The target is a YgiT-type zinc finger domain-containing protein, with this sequence: MVCDICGSEKARIRRITRTYGKGQDLLVIENIPVITCLHCGESYFTAETLHEIERIKLNRKSLAVERFVEVASFT

Our starting minibinder has this sequence: GKNEKIKVTKEQELGDYFYARFRAKGLSKEEAIEAALENILKIAKEKDPSKYYILIAHPHKSKKGRILVYAIARPTDKKTPEVEIINQ

Modelled complex:
């Protein structure tokens, strides 16, 4: 696919996990499609992906599944 | 001017959210973020000046040193300005 940044045809979709917020408000979003270019090395999101991320953030109580996670911390 | 240092390369509306991609030349990351947020707010206010917006920036810095900022203006009923910066 065409890279939005350098114009090469070596961009591909990769799936990533990102976290939003912190502590008790932590939200994990999995399988986010990120476009990664093999030519210029840039990674970026489409507007549609960014819009879906915002929708999930605003509607997390209905769209997210609660799971338990172990948290370790350096002091 | 500002057009020489930051350029909008894509604009899009999805629902009542405004999205734009900016490419920066000769700006620091912080300067590019600030310029992108000013521009996305201007875009949103020109379409609907009656709303307030949360401004969100996703800066990207390439291995070659180019700075891109994906910016969002999300409508809100809160009157205080809010800015969120999402780093990689």
């Amino acid at each position: 696919m065409v890279c939005d940044i350098c114009g090469s045809e070596k961009a591909r979709i990769r799936r990533i996990t990102r976290t939003y917020g912190k502590g008790q408000d932590l939200l994990v979003i999995e399988n986010i499609p990120v476009i990664t270019c093999l030519h210029c090395g840039e990674s970026y999101f489409t507007a549609e992906t960014l819009h879906e991320i915002e929708r999930i953030k605003l509607n997390r109580k209905s769209l997210a599944v609660e799971r338990f996670v172990e948290v370790a911390s350096f002091t | 001017g500002k057009n020489e240092k930051i350029k909008v390369t894509k604009e899009q509306e999805l629902g009542d959210y405004f999205y734009a991609r900016f490419r920066a030349k000769g700006l620091s990351k912080e300067e590019a973020i600030e310029a992108a947020l000013e521009n996305i707010l201007k875009i949103a206010k020109e379409k609907d000046p009656s709303k307030y917006y949360i401004l969100i920036a996703h800066p990207h810095k390439s291995k070659k040193g180019r700075i891109l900022v994906y910016a969002i203006a999300r409508p809100t009923d809160k009157k205080t300005p809010e800015v969120e910066i999402i780093n990689q």

Every structure and every effect on binding that follows is computed, and none is measured.

We begin with Y17W, on the binder's second strand, and predicted binding is essentially unchanged. The starting design cannot be placed reliably on the target, so we have no old contacts to compare. The variant does settle into position, with its tryptophan against H51, E54 and L58 of a target helix. A larger aromatic ring apparently fits here without offering an advantage, and the start remains the running best.

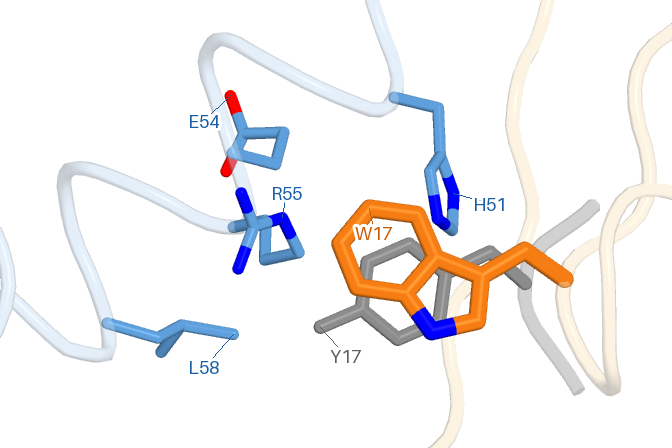
Y17W is shown with target H51, E54, R55 and L58, with the old side chain gray, the new one orange and target residues blue, as in all the close-ups. The close-ups each come from a single predicted structure, whose polar contacts are dashed; some don't hold up in repeat predictions, and the text doesn't count them.

With I72G, on the fourth strand, predicted affinity decreases. Neither design has a dependable placement, so contacts cannot tell us why. On general grounds, isoleucine suits a beta strand, while glycine removes the side chain and loosens the backbone. The cost could lie in packing, in the fold, or in both.

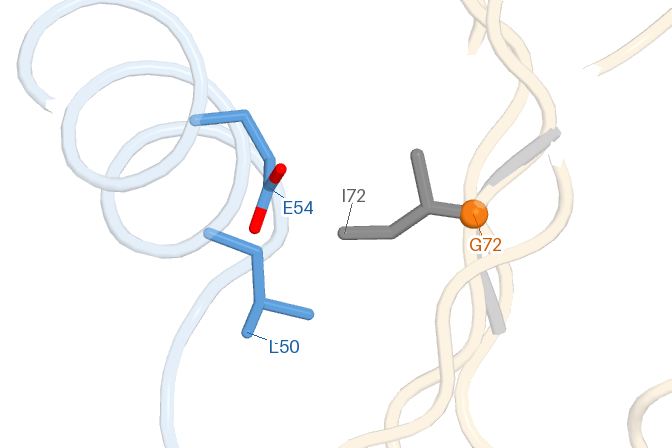
Here is I72G, with target L50 and E54.

L14N, on the first strand, comes out behind the start in the prediction. Again, the complex is too uncertain for us to read contacts. Asparagine is close to leucine in size but polar, so one reasonable inference is that this position prefers a hydrophobic side chain.

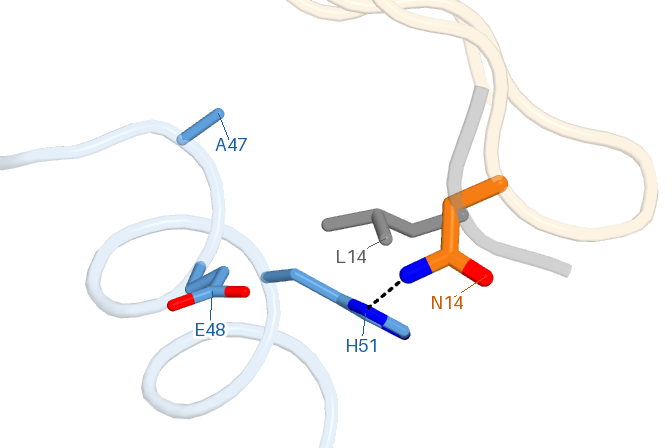
L14N appears beside target A47, E48 and H51.

Back on the second strand, Y19H is expected to hurt. Histidine keeps an aromatic ring, but a smaller, more polar one that lacks tyrosine's hydroxyl. The size or reach of tyrosine may matter, although we have no trustworthy arrangement of either complex to check that against.

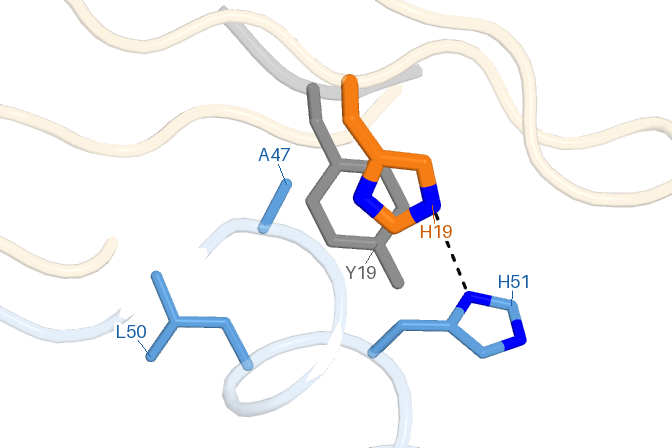
This view shows Y19H with target A47, L50 and H51.

Now take E84M, on the fifth strand, where the predicted effect is negative. The substitution exchanges a carboxylate for a flexible, nonpolar side chain. Perhaps the charge is useful, but the binder's position is unresolved both before and after, and this comparison identifies no partner for it.

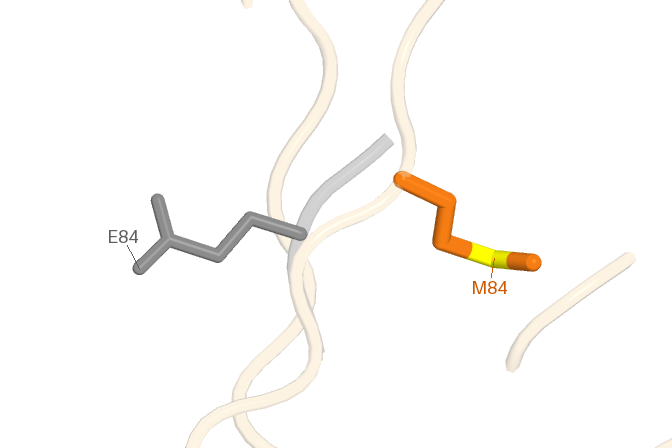
E84M is shown with the old binder laid onto the new pose, and no target residue is near enough to draw.

Y19V reduces predicted binding relative to the start, and it too leaves the docking uncertain. Valine is usually very comfortable in a strand, so strand preference is an unlikely explanation. Taken together with histidine, it suggests that binder position 19 benefits from something tyrosine supplies, such as a broad ring with a polar tip.

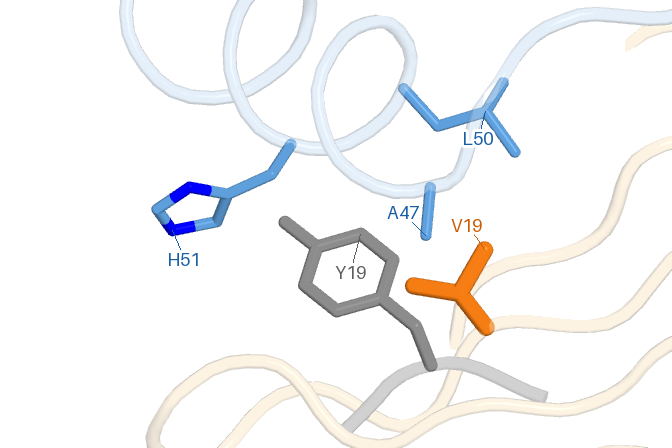
Y19V is drawn with target A47, L50 and H51.

Moving into a binder loop, S62I leaves predicted affinity about where it was. This variant has a defined position on the target, and the isoleucine rests against target E42. A hydrophobic side chain can touch the carbon stem of a glutamate but offers nothing to its charge, which may be why the contact brings no clear benefit. We keep the serine.

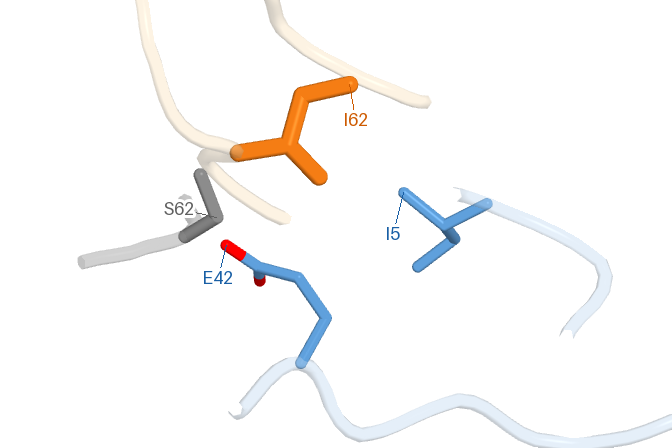
Here we see S62I with target I5 and E42.

For L14V, the predicted effect is neutral. The valine lies against A47 and H51 on the target helix. Compare that with asparagine at the same position: a smaller hydrophobic residue is tolerated where a polar one is unfavorable. Nonpolar character seems to count for more than exact length. The start is still the running best.

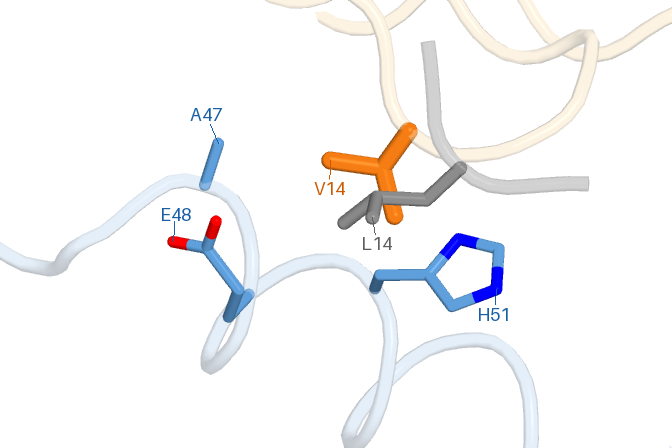
L14V is pictured with target A47, E48 and H51.

With H60N, in a binder loop, predicted affinity increases. Where the start has no reliable placement, this variant docks with the asparagine hydrogen bonded to the backbone of target S43, in a strand. A compact amide can both donate and accept hydrogen bonds, which suits an exposed stretch of backbone, and it plausibly helps fix the binder's position. H60N is carried forward as the running best.

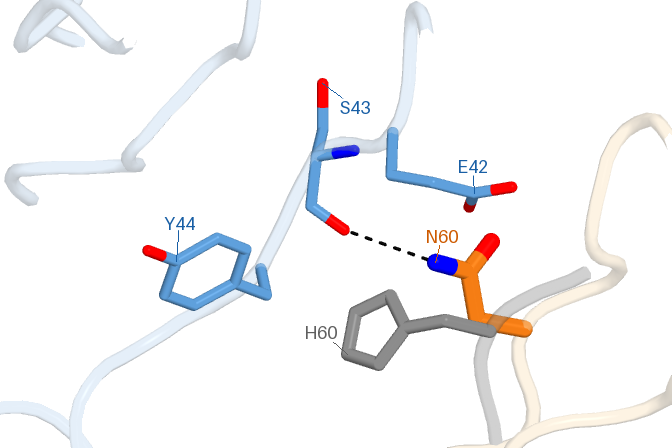
H60N is shown alongside target E42, S43 and Y44.

At the binder's C terminus, Q88Y comes out level with that design in the prediction. The glutamine leans on target R18 and hydrogen bonds to the backbone of target T19. Tyrosine keeps the R18 contact and gives up the hydrogen bond. Either that bond is worth little at the end of a chain, or the ring makes up for it. The glutamine stays.

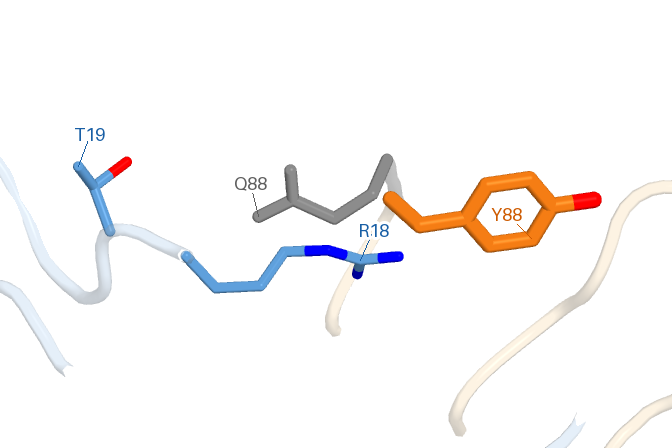
This close-up shows Q88Y with target R18 and T19.

Y19Q sharply reduces predicted binding. In the running best, we can see what binder Y19 does: it nestles against A47, L50 and H51 of the target helix and hydrogen bonds to H51. With glutamine, the binder no longer finds a convincing position. Glutamine can form hydrogen bonds but has no broad, flat face, so, like histidine and valine, it probably supplies only part of what tyrosine offers.

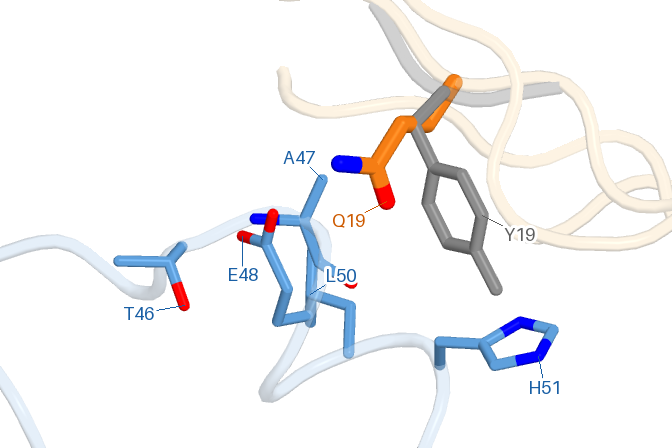
Y19Q is laid onto the earlier design's pose, with target T46, A47, E48, L50 and H51.

On the third strand, H58Y comes out far ahead in the prediction. The histidine touches target L50. Tyrosine retains that contact, adds packing against target F45 and hydrogen bonds to target Y20. Elsewhere, binder R66 gains a salt bridge with target E42. The likely explanation is that the larger ring covers more of this hydrophobic patch while also finding a polar partner. The running best now carries H58Y/H60N.

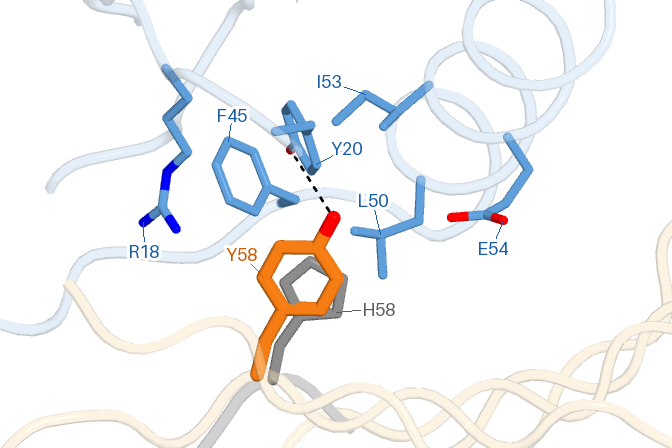
H58Y appears among target R18, Y20, F45, L50, I53 and E54.

Y70Q, on the fourth strand, improves predicted binding. The tyrosine sits against target Y44. Glutamine preserves that contact, also reaches target L50, and hydrogen bonds to the backbone of target F45. The salt bridge from binder R66 to target E42 disappears, so it seems dispensable. As at binder position 60, an amide appears to suit the target's backbone better than a ring does. We carry H58Y/H60N/Y70Q forward.

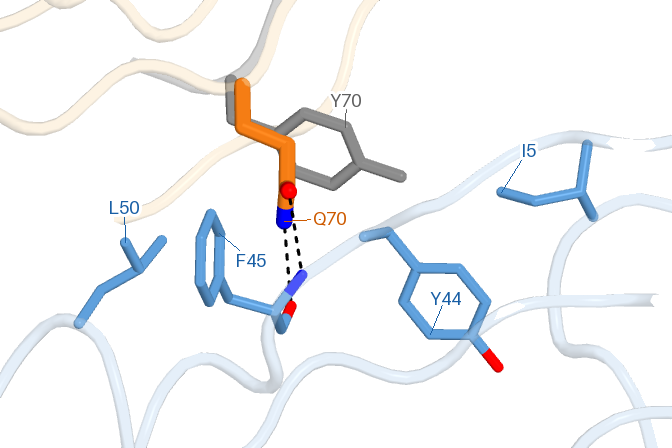
Here is Y70Q, with target I5, Y44, F45 and L50.

Against this running best, E84L brings a large decrease in predicted affinity. The glutamate forms a salt bridge with target K57, whereas leucine makes no lasting contact. Other positions shift too: binder Y58 switches its hydrogen bond from target Y20 to E54, and binder R21 loses its bond to the backbone of target D4. Some packing is gained and some lost. Both leucine and methionine remove the negative charge, which points to the salt bridge as the feature worth keeping.

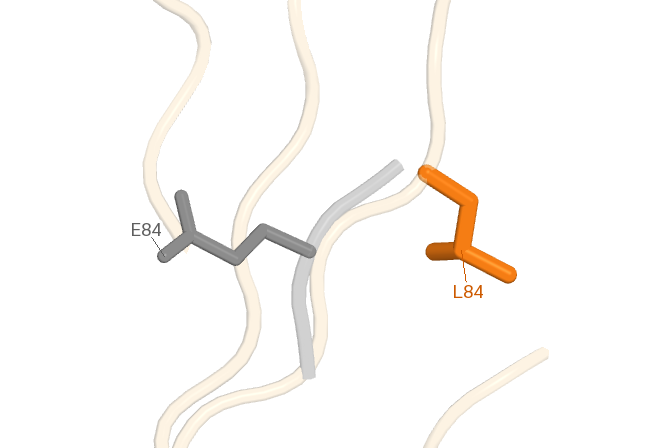
E84L is shown with the old binder superimposed on the new pose, with no target residue close enough to include.

The predicted effect of Y19A is strongly negative. Alanine only grazes target A47, giving up tyrosine's packing against L50 and H51 and its hydrogen bond. Binder L14 also loses contact with target E48, and binder K63 and L68 with target E42, although binder Q70 gains packing against target F45. Every replacement for Y19 has fallen behind, which suggests that it helps seat the wider interface.

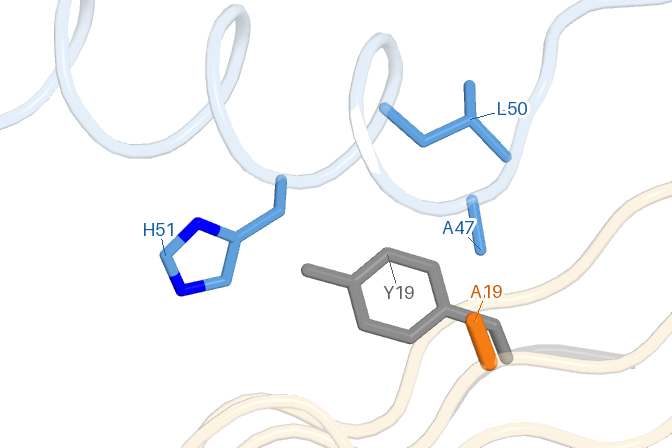
Y19A is drawn beside target A47, L50 and H51.

K10E, on the first strand, is expected to hurt considerably. The lysine forms a salt bridge with target D4. Glutamate cannot pair with another acid, and it merely brushes target A47. Binder R21 loses its hydrogen bond to the D4 backbone, binder Y58 trades its bond to target Y20 and packing on F45 for a bond to E54, and binder E84 ends up near the like charge of target E54. Reversing the charge seems to disturb much more than its own pairing.

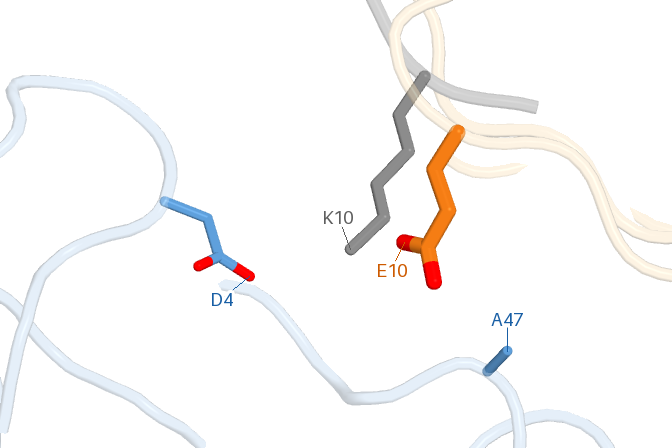
This view shows K10E with target D4 and A47.

N60F falls far behind the running best in the prediction. In that design, the asparagine hydrogen bonds to target E42 as well as to the backbone of S43. Phenylalanine's side chain can do neither, and it lies against target F45 instead. Binder S62 picks up a bond to target E42, but binder R21, K63 and L68 each lose an interaction. Since asparagine also outperforms histidine, this position appears to favor a small amide over a ring.

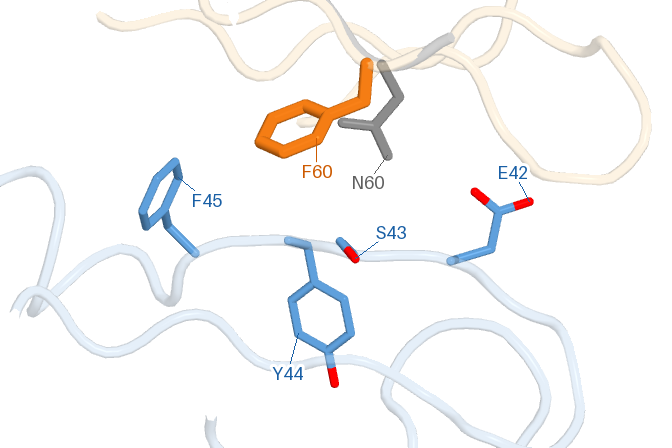
N60F is pictured with target E42, S43, Y44 and F45.

The best design overall is therefore H58Y/H60N/Y70Q, which has a confidently modelled interface and comes out far ahead of the start in the prediction. Its sequence is: GKNEKIKVTKEQELGDYFYARFRAKGLSKEEAIEAALENILKIAKEKDPSKYYILIAYPNKSKKGRILVQAIARPTDKKTPEVEIINQ

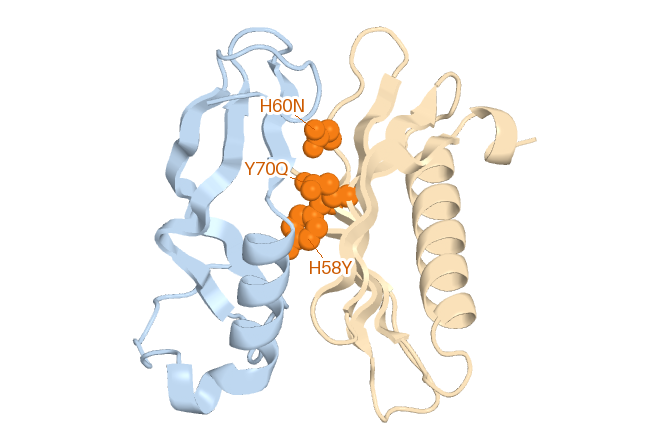
The whole final complex is shown with the target in pale blue, the binder in pale orange and the side chains that differ from the start as orange spheres.

So what does this target want from a binder? The predictions favor tyrosines at binder positions 19 and 58, each combining packing with a hydrogen bond. Y19 covers target A47, L50 and H51, while Y58 meets target Y20, F45 and L50. Along the target strand from E42 to F45, they favor amides, with binder N60 and Q70 bonding to the backbone.

They also favor complementary charges, with binder K10 opposite target D4 and binder E84 opposite target K57. Binder R21 and R74 pair with target D4 and E54 respectively, although no variant tests them. Hydrophobic side chains appear to support the interface, with leucine or valine at binder position 14 and isoleucine at 72, which rests on target L50 in the final model.

The changes to avoid, by these predictions, are replacing binder Y19 with something smaller, putting a ring at 60 or 70, reversing the charge at 10 or removing it at 84, making 14 polar, and cutting 72 down to glycine. Extra bulk at 17, 62 or 88 brings no clear gain. Predicted binding is best when tyrosines cover the target's hydrophobic patches, amides meet its exposed backbone, and charged side chains face their opposites.